# Side-chain swaps in a minibinder against a MarR family regulator

The target is a MarR family transcriptional regulatory protein from Phyllobacteriaceae.

Target sequence: MSHSEYEGRARLGQRIQNVSRLWRRAANQRLDDYGVSHATAAPLLALWRMGGEARQGVVAEMAGLEGPSMVRLVDVLLAEGLVTRREDPSDRRAKILQLTARGEARMERIMAVLDDLREELLAGIEESELARASAVLEQLEATLEHI

Starting minibinder: MKYYFPYIESKLSEEEKKELEEFLEELEKDLEELYEKYKKDEEERSKKTIELRKKRREEFKKLMGKFGKFSEKTIQNAFFNYFSNIYVKVIKKQ

Modelled complex:
């Protein structure tokens, strides 16, 4: 193993973390620039990935939000008509969030904005290199899932 | 490769790839027809999209589960990625 090969391997994890952080920051700024609150985009995206219906605590966990912040953001989502909330029949203290048609339309805009950013960030990278990178990351995700 | 998930597809037989491709082609067609039908009615389009996503997610889980090569979490993530990529493609054609 050459010195150059070892160095690339040793820094891969750090590069993934840095890219994730920088990409999220760029995405948040782009959403704000287009008048879509990035603060509510995170719980909406989490709910959308859960199939449009999930326990509020699960959505908070997926979105990386602490309790007080989640409560405030859910109130905003409810007020804007982007979600509805009901009691879980199996545990009346638990709340279930459900994406509305208006929330889905908001997610369509969010996805379009994020897609534009992605295409901008990936411009100038060869398609074959992107495919190889994607395959490597998918394999790492699958490996990490079983640890 | 047509649908951008090379790791998943690298683990599939030729017959399994064909089944997956057919599923994704049907999904793309469903989304195109839905978007065209409700082109000027965003609220109804959104309602129908939610219904379609729920239905196709369950079908995808059954299909990929039959292959027996992936965890439930991997299958769910794959569906999200395929669906969002196809749907954005359909939206941007308009």
């Amino acid at each position: 193993m050459s010195h150059s090969e070892y160095e690339g391997r040793a820094r891969l994890g750090q590069r993934i973390q840095n890219v994730s952080r920088l990409w999220r920051r760029a995405a948040n700024q782009r959403l704000d620039d287009y008048g879509v609150s990035h603060a509510t985009a995170a719980p909406l995206l989490a709910l959308w990935r859960m199939g449009g219906e999930a326990r509020q605590g699960v959505v908070a966990e997926m979105a990386g939000l602490e309790g007080p912040s989640m409560v405030r953001l859910v109130d905003v989502l409810l007020a804007e008509g982007l979600v509805t909330r009901r009691e879980d029949p199996s545990d009346r203290r638990a709340k279930i969030l459900q994406l509305t048609a208006r929330g889905e339309a908001r997610m369509e805009r969010i996805m379009a904005v994020l897609d534009d950013l992605r295409e901008e960030l990936l411009a100038g990278i060869e398609e074959s290199e992107l495919a190889r990178a994607s395959a490597v990351l998918e394999q790492l995700e699958a490996t990490l899932e079983h640890i | 490769m047509k649908y951008y998930f090379p790791y998943i597809e690298s683990k599939l037989s030729e017959e399994e790839k064909k089944e997956l491709e057919e599923f994704l082609e049907e999904l793309e067609k469903d989304l195109e027809e839905l978007y065209e039908k409700y082109k000027k009615d965003e609220e109804e389009r959104s309602k129908k999209t939610i219904e379609l996503r729920k239905k196709r997610r369950e079908e995808f889980k059954k299909l990929m589960g039959k292959f027996g090569k992936f965890s439930e979490k991997t299958i769910q993530n794959a569906f999200f990625n395929y669906f969002s990529n196809i749907y954005v493609k359909v939206i941007k054609k308009q």

All complexes here are computed models, and all binding outcomes are predictions drawn from them, not measurements.

## 1. Design with I50V

With I50V applied to the binder, predicted binding is reduced. In the starting design, our first reference, I50 on helix 3 rests against target E104. Valine is one carbon smaller and may fill that space less well, but the variant cannot be placed reliably on the target, so its contacts are unknown. I50 stays.

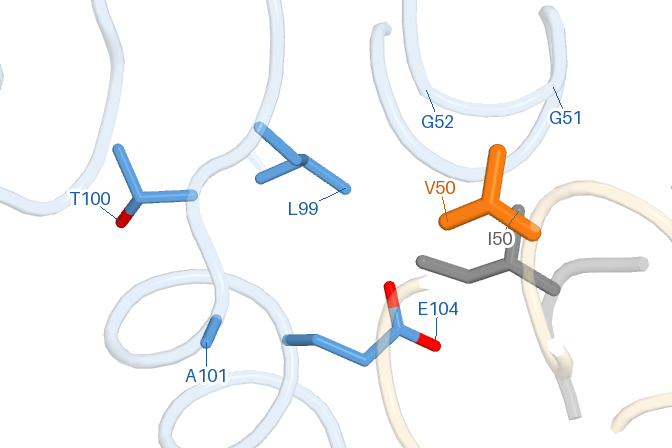
Close-up of I50V, with the old side chain in gray, the new one in orange, and target residues including L99, A101 and E104 in blue. Each close-up shows one of several predicted models, with close polar atoms joined by dashes; some don't hold up in repeat predictions, and the text doesn't count them.

## 2. Design with Y7F

For Y7F, modelled binding is about unchanged from the reference. On helix 1, Y7 lies against target E138, Q139 and A142, with a backbone hydrogen bond to E138. Phenylalanine retains all but the Q139 contact, suggesting that the ring matters more than its hydroxyl. The swap is not adopted.

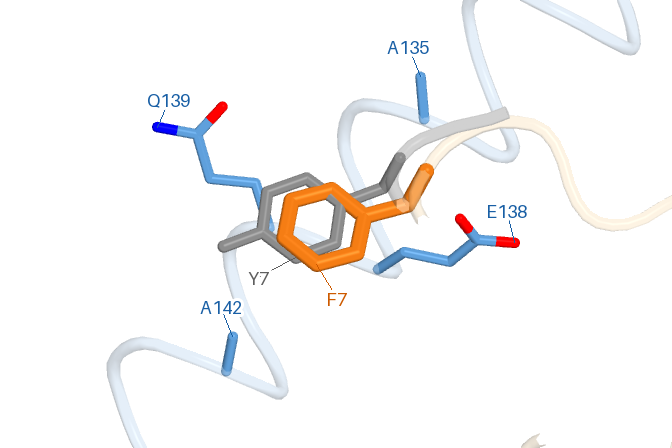
Y7F beside target A135, E138, Q139 and A142.

## 3. Design with P6E and R45E

The predicted effect of P6E with R45E is a large reduction in binding. In the reference, P6 on helix 1 touches target A135, and R45 on helix 3 forms a salt bridge with target E108. The variant has no dependable pose. Glutamate at 45 could repel E108, and replacing proline could loosen helix 1, but the effects cannot be separated. Both swaps are dropped.

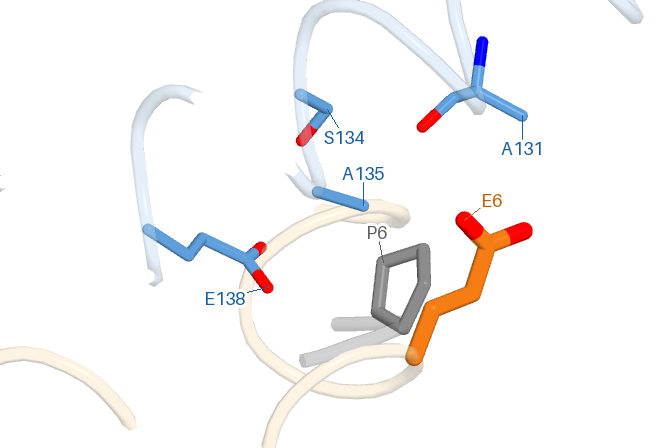
P6E laid onto the earlier design's pose, near target A131, S134, A135 and E138.

## 4. Design with S71T

Once S71T is introduced, the modelled interaction weakens sharply. Binder loop residue S71 hydrogen-bonds to target E145. Threonine keeps the hydroxyl but adds a methyl group that might crowd the loop, though the variant's placement is too uncertain to check this. Serine is retained.

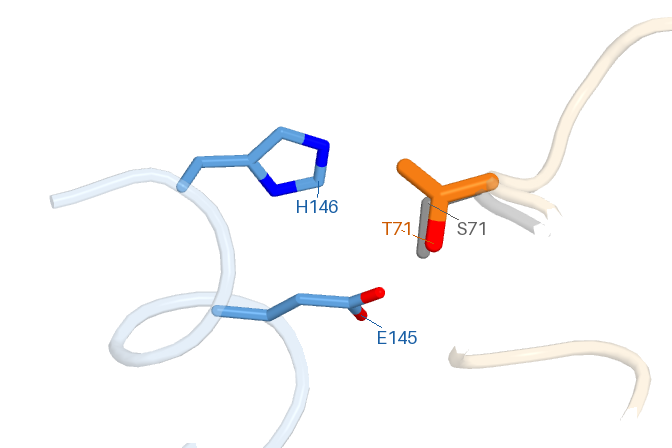
S71T overlaid on the earlier design's pose, with target E145 and H146.

## 5. Design with F5D

With F5D applied, binding is expected to be greatly reduced. F5, in a binder loop, only grazes target E138, and the variant finds no trustworthy docking position. So light a contact hardly explains the loss. Aspartate may repel E138, or the ring may support the binder's own structure. F5 stays.

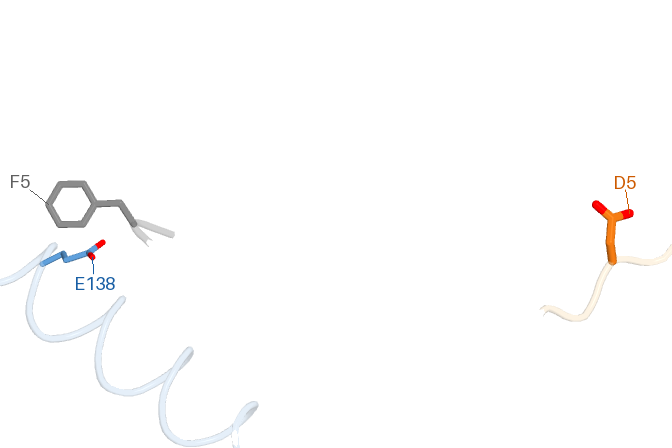
F5D superimposed on the earlier design's pose, next to target E138.

## 6. Design with R57I

For R57I, predicted binding improves on the reference. R57 on helix 3 hydrogen-bonds to the backbone of target M50, whereas isoleucine makes no lasting target contact. The salt bridge from binder R45 to target E108 also disappears. These losses do not explain the gain, which may arise within the binder. This design becomes the reference.

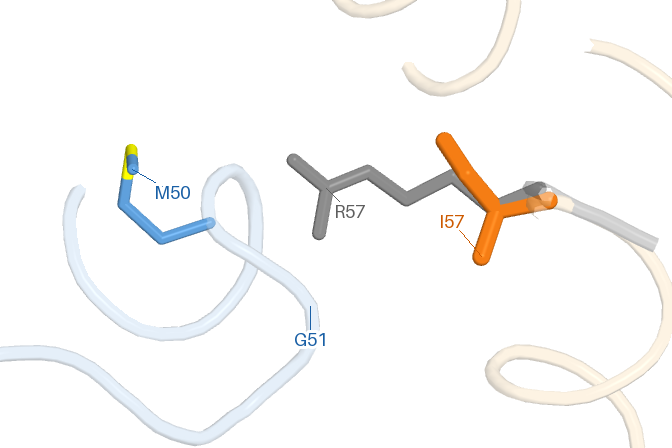
R57I alongside target M50 and G51.

## 7. Design with N77Q

Judged against the new reference, the computed effect of N77Q is a reduction in binding. N77 on helix 4 now only brushes target R49, E141 and E145, and the longer glutamine finds no stable partner. Binder P6 gains contact with target E138 and binder R45 regains its bridge to target E108, so added contacts need not mean a better design. N77 is kept.

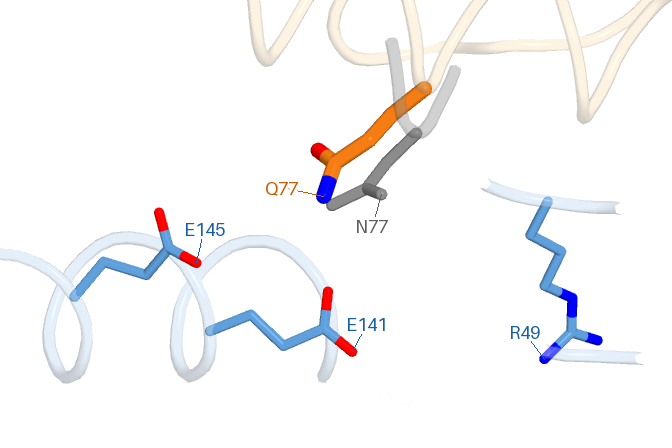
N77Q with target R49, E141 and E145.

## 8. Design with S46G

Once S46G is introduced, the predicted interaction strengthens. S46 on helix 3 sits against target A101 and E104 and hydrogen-bonds to the A101 backbone, while glycine scarcely reaches either. However, binder T49 now meets target E104, binder I50 meets target L99, and binder R45 bridges to target E108.

Removing the side chain may let the helix settle more snugly, outweighing lost hydrogen bonds, which include those from binder N81 to target R49 and binder Y87 to target E108. S46G joins R57I in the reference.

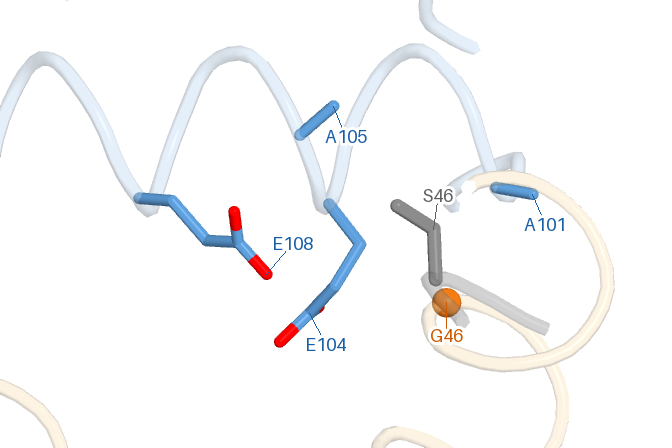
S46G facing target A101, E104, A105 and E108.

## 9. Design with K2E and K73Q

With K2E and K73Q applied, modelled binding is reduced. Binder loop position 2 has no persistent target contact before or after, and position 73 on helix 4 skims target E145 either way. Elsewhere, binder Y35 loses its hydrogen bond and packing with target E108, while binder Y87 leaves target W48 and bonds to E108. Losing positive charge may be unhelpful against this acidic surface, but neither swap is isolated, and neither is kept.

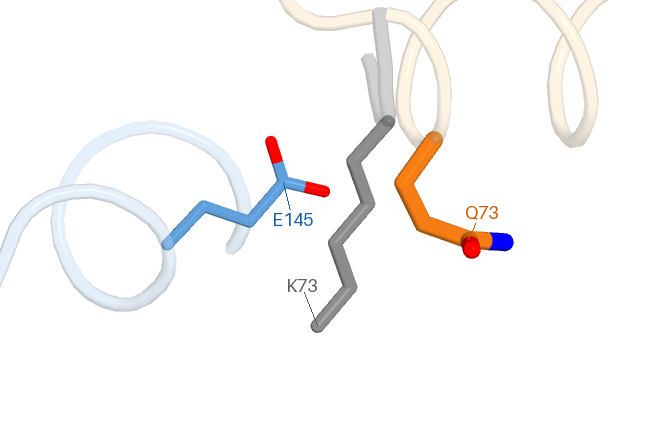
K73Q near target E145.

## 10. Design with R53Y

For R53Y, predicted binding deteriorates greatly. R53 on helix 3 leans on target W48 and forms a salt bridge with target E104. Tyrosine touches target W48 and R49 but cannot supply the charge, a likely cause of the drop. Binder T49 also loses E104, and binder Y87 again replaces Y35 as hydrogen-bond partner to target E108. Arginine stays.

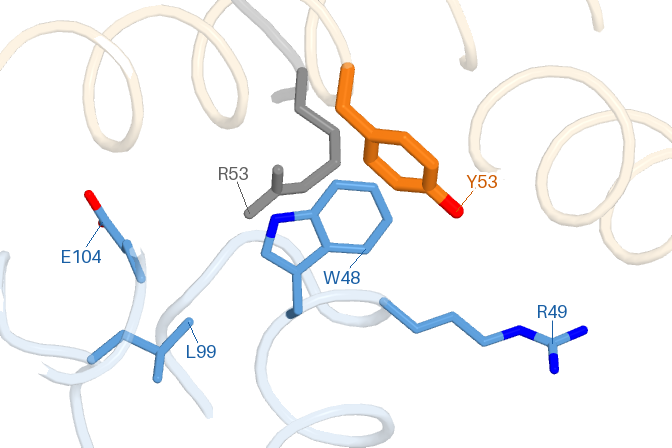
R53Y among target W48, R49, L99 and E104.

## 11. Design with I8V

The expected effect of I8V is a reduction in binding. Both side chains at this helix 1 position make only glancing contact with target E138. The smaller valine may shift the helix, since binder P6 moves from target A135 to S134. Farther away, binder Y35 again loses its hold on target E108. The reference keeps I8.

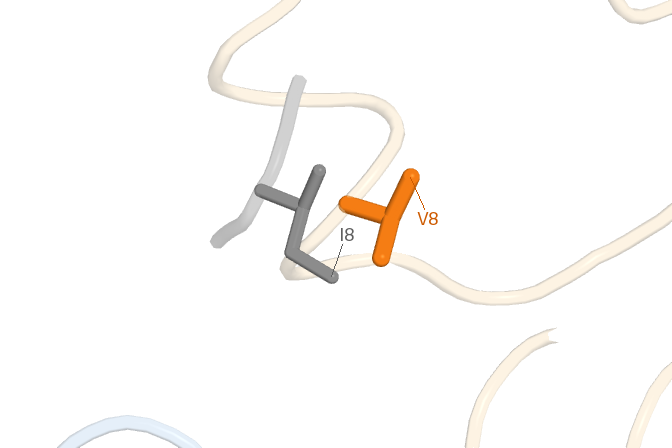
I8V, with no target residue close enough to be drawn.

## 12. Design with Y3D and K39G

Once Y3D and K39G are introduced, the computed interaction strengthens. Both lie in binder loops. Y3 touches target A131, a contact that aspartate gives up, and position 39 has no regular target partner in either form. The contacts do not account for the gain. Glycine might ease the turn between helices 2 and 3, but neither swap can be credited alone. Both enter the reference.

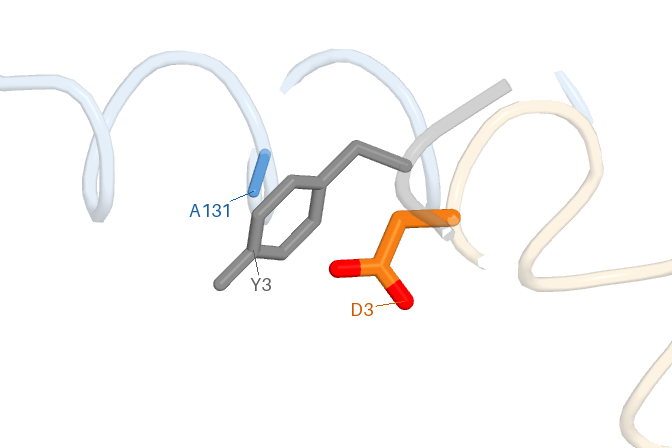
Y3D beside target A131.

## 13. Design with Y82F

With Y82F applied, predicted binding falls steeply. Neither ring at this helix 4 position engages the target consistently, yet binder Y7, Y35 and Y87 lose contact with target Q139, E108 and W48, respectively. The hydroxyl may help hold the binder in the shape that presents those residues. Y82 is retained.

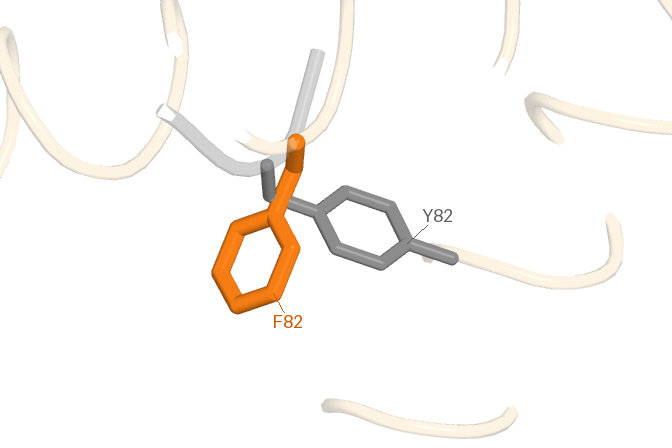
Y82F, with no target residue near enough to show.

## 14. Design with Y7R

For Y7R, modelled binding deteriorates markedly against the reference. Arginine still touches target E138 but loses the backbone hydrogen bond and the contacts with target Q139 and A142. Since phenylalanine is tolerated here in an earlier reference, this helix 1 site appears to need an aromatic ring more than a charge complementary to E138. Y7 stays.

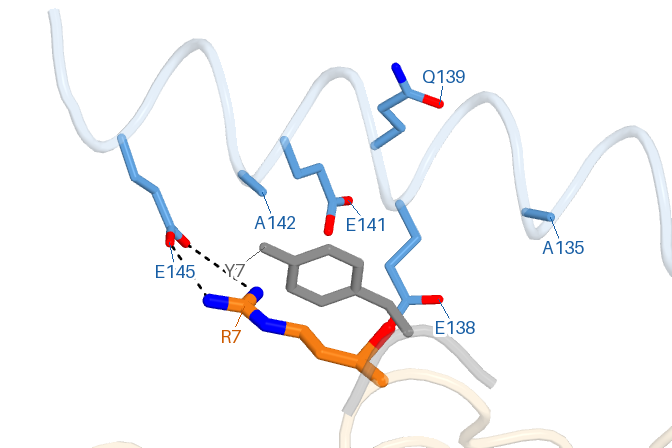
Y7R with target residues including E138, Q139 and A142.

## 15. Design with L27V

The predicted effect of L27V is weaker binding than the reference. Neither residue at this helix 2 position holds a target contact, so the interface offers no explanation. Valine is smaller and less favorable in helices than leucine, and may unsettle the fold. The swap is discarded.

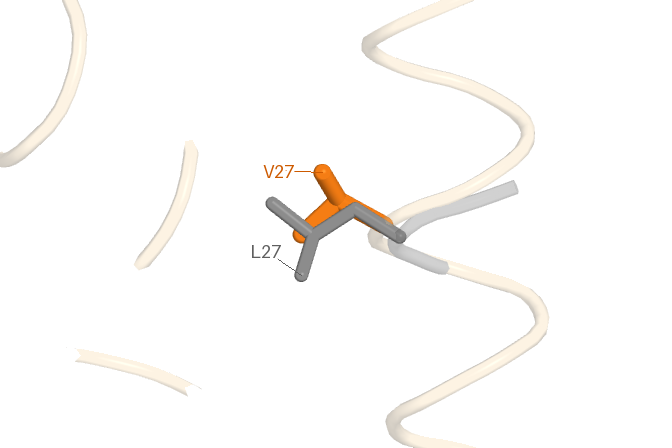
L27V, with no target residue within drawing distance.

## 16. Design with Y82F and S84A

Once Y82F and S84A are introduced on helix 4, the modelled interaction weakens greatly. S84 lightly brushes target W48 and M111, whereas alanine sits against W48. Position 82 still has no steady partner on the target. Binder Y87 loses W48 and its hydrogen bond to the target E104 backbone, bonding to target E108 instead. Y82F alone already gives a large predicted loss, and S84A does not rescue it. Neither is kept.

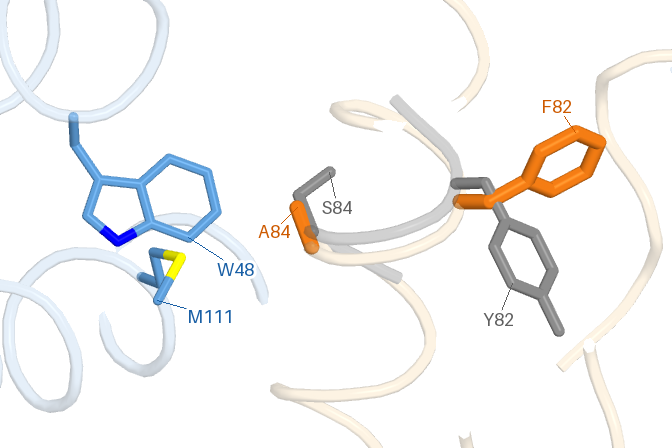
S84A and Y82F with target W48 and M111.

## The resulting binder

Design 12 is the best overall, carrying Y3D, K39G, S46G and R57I. It is predicted to bind far better than the start, with a confidently modelled interface.

Final sequence: MKDYFPYIESKLSEEEKKELEEFLEELEKDLEELYEKYGKDEEERGKKTIELRKKRIEEFKKLMGKFGKFSEKTIQNAFFNYFSNIYVKVIKKQ

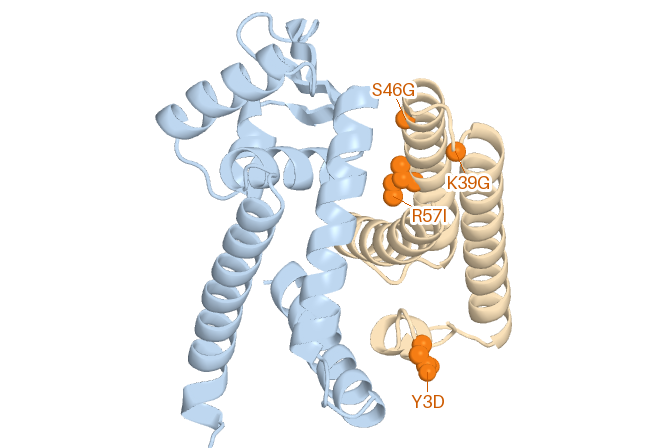
The whole final complex, with the target pale blue, the binder pale orange and side chains that differ from the start as orange spheres.

## What this target wants from a binder

The predictions favor aromatic and aliphatic side chains flanked by positive charges. Binder F80, F83 and Y87 gather around target W48, Y87 and V88 cover target M111, and I50 reaches target L99 and E104. An aromatic ring at binder position 7 lies along target E138 and A142. Binder R45, R53, K54 and K73 pair with target E108, E104, E53 and E145, respectively, and binder K92 with the target's D115 and D116. Several of these roles rest on modelled contacts alone, untested by swaps.

The models also favor glycine at binder position 46, isoleucine at 57, and D3 together with G39. They tend to prefer binder Y35 against target E108: several poorer designs lose that contact while binder Y87 hydrogen-bonds to E108, though this may be a symptom rather than a cause.

The predictions argue against removing the charge at binder R53, replacing the ring at Y7 with arginine, or trimming I50 to valine. They also disfavor F5D, I8V, L27V, S71T, N77Q and Y82F, so neither a conservative swap nor a position with little target contact can be assumed safe.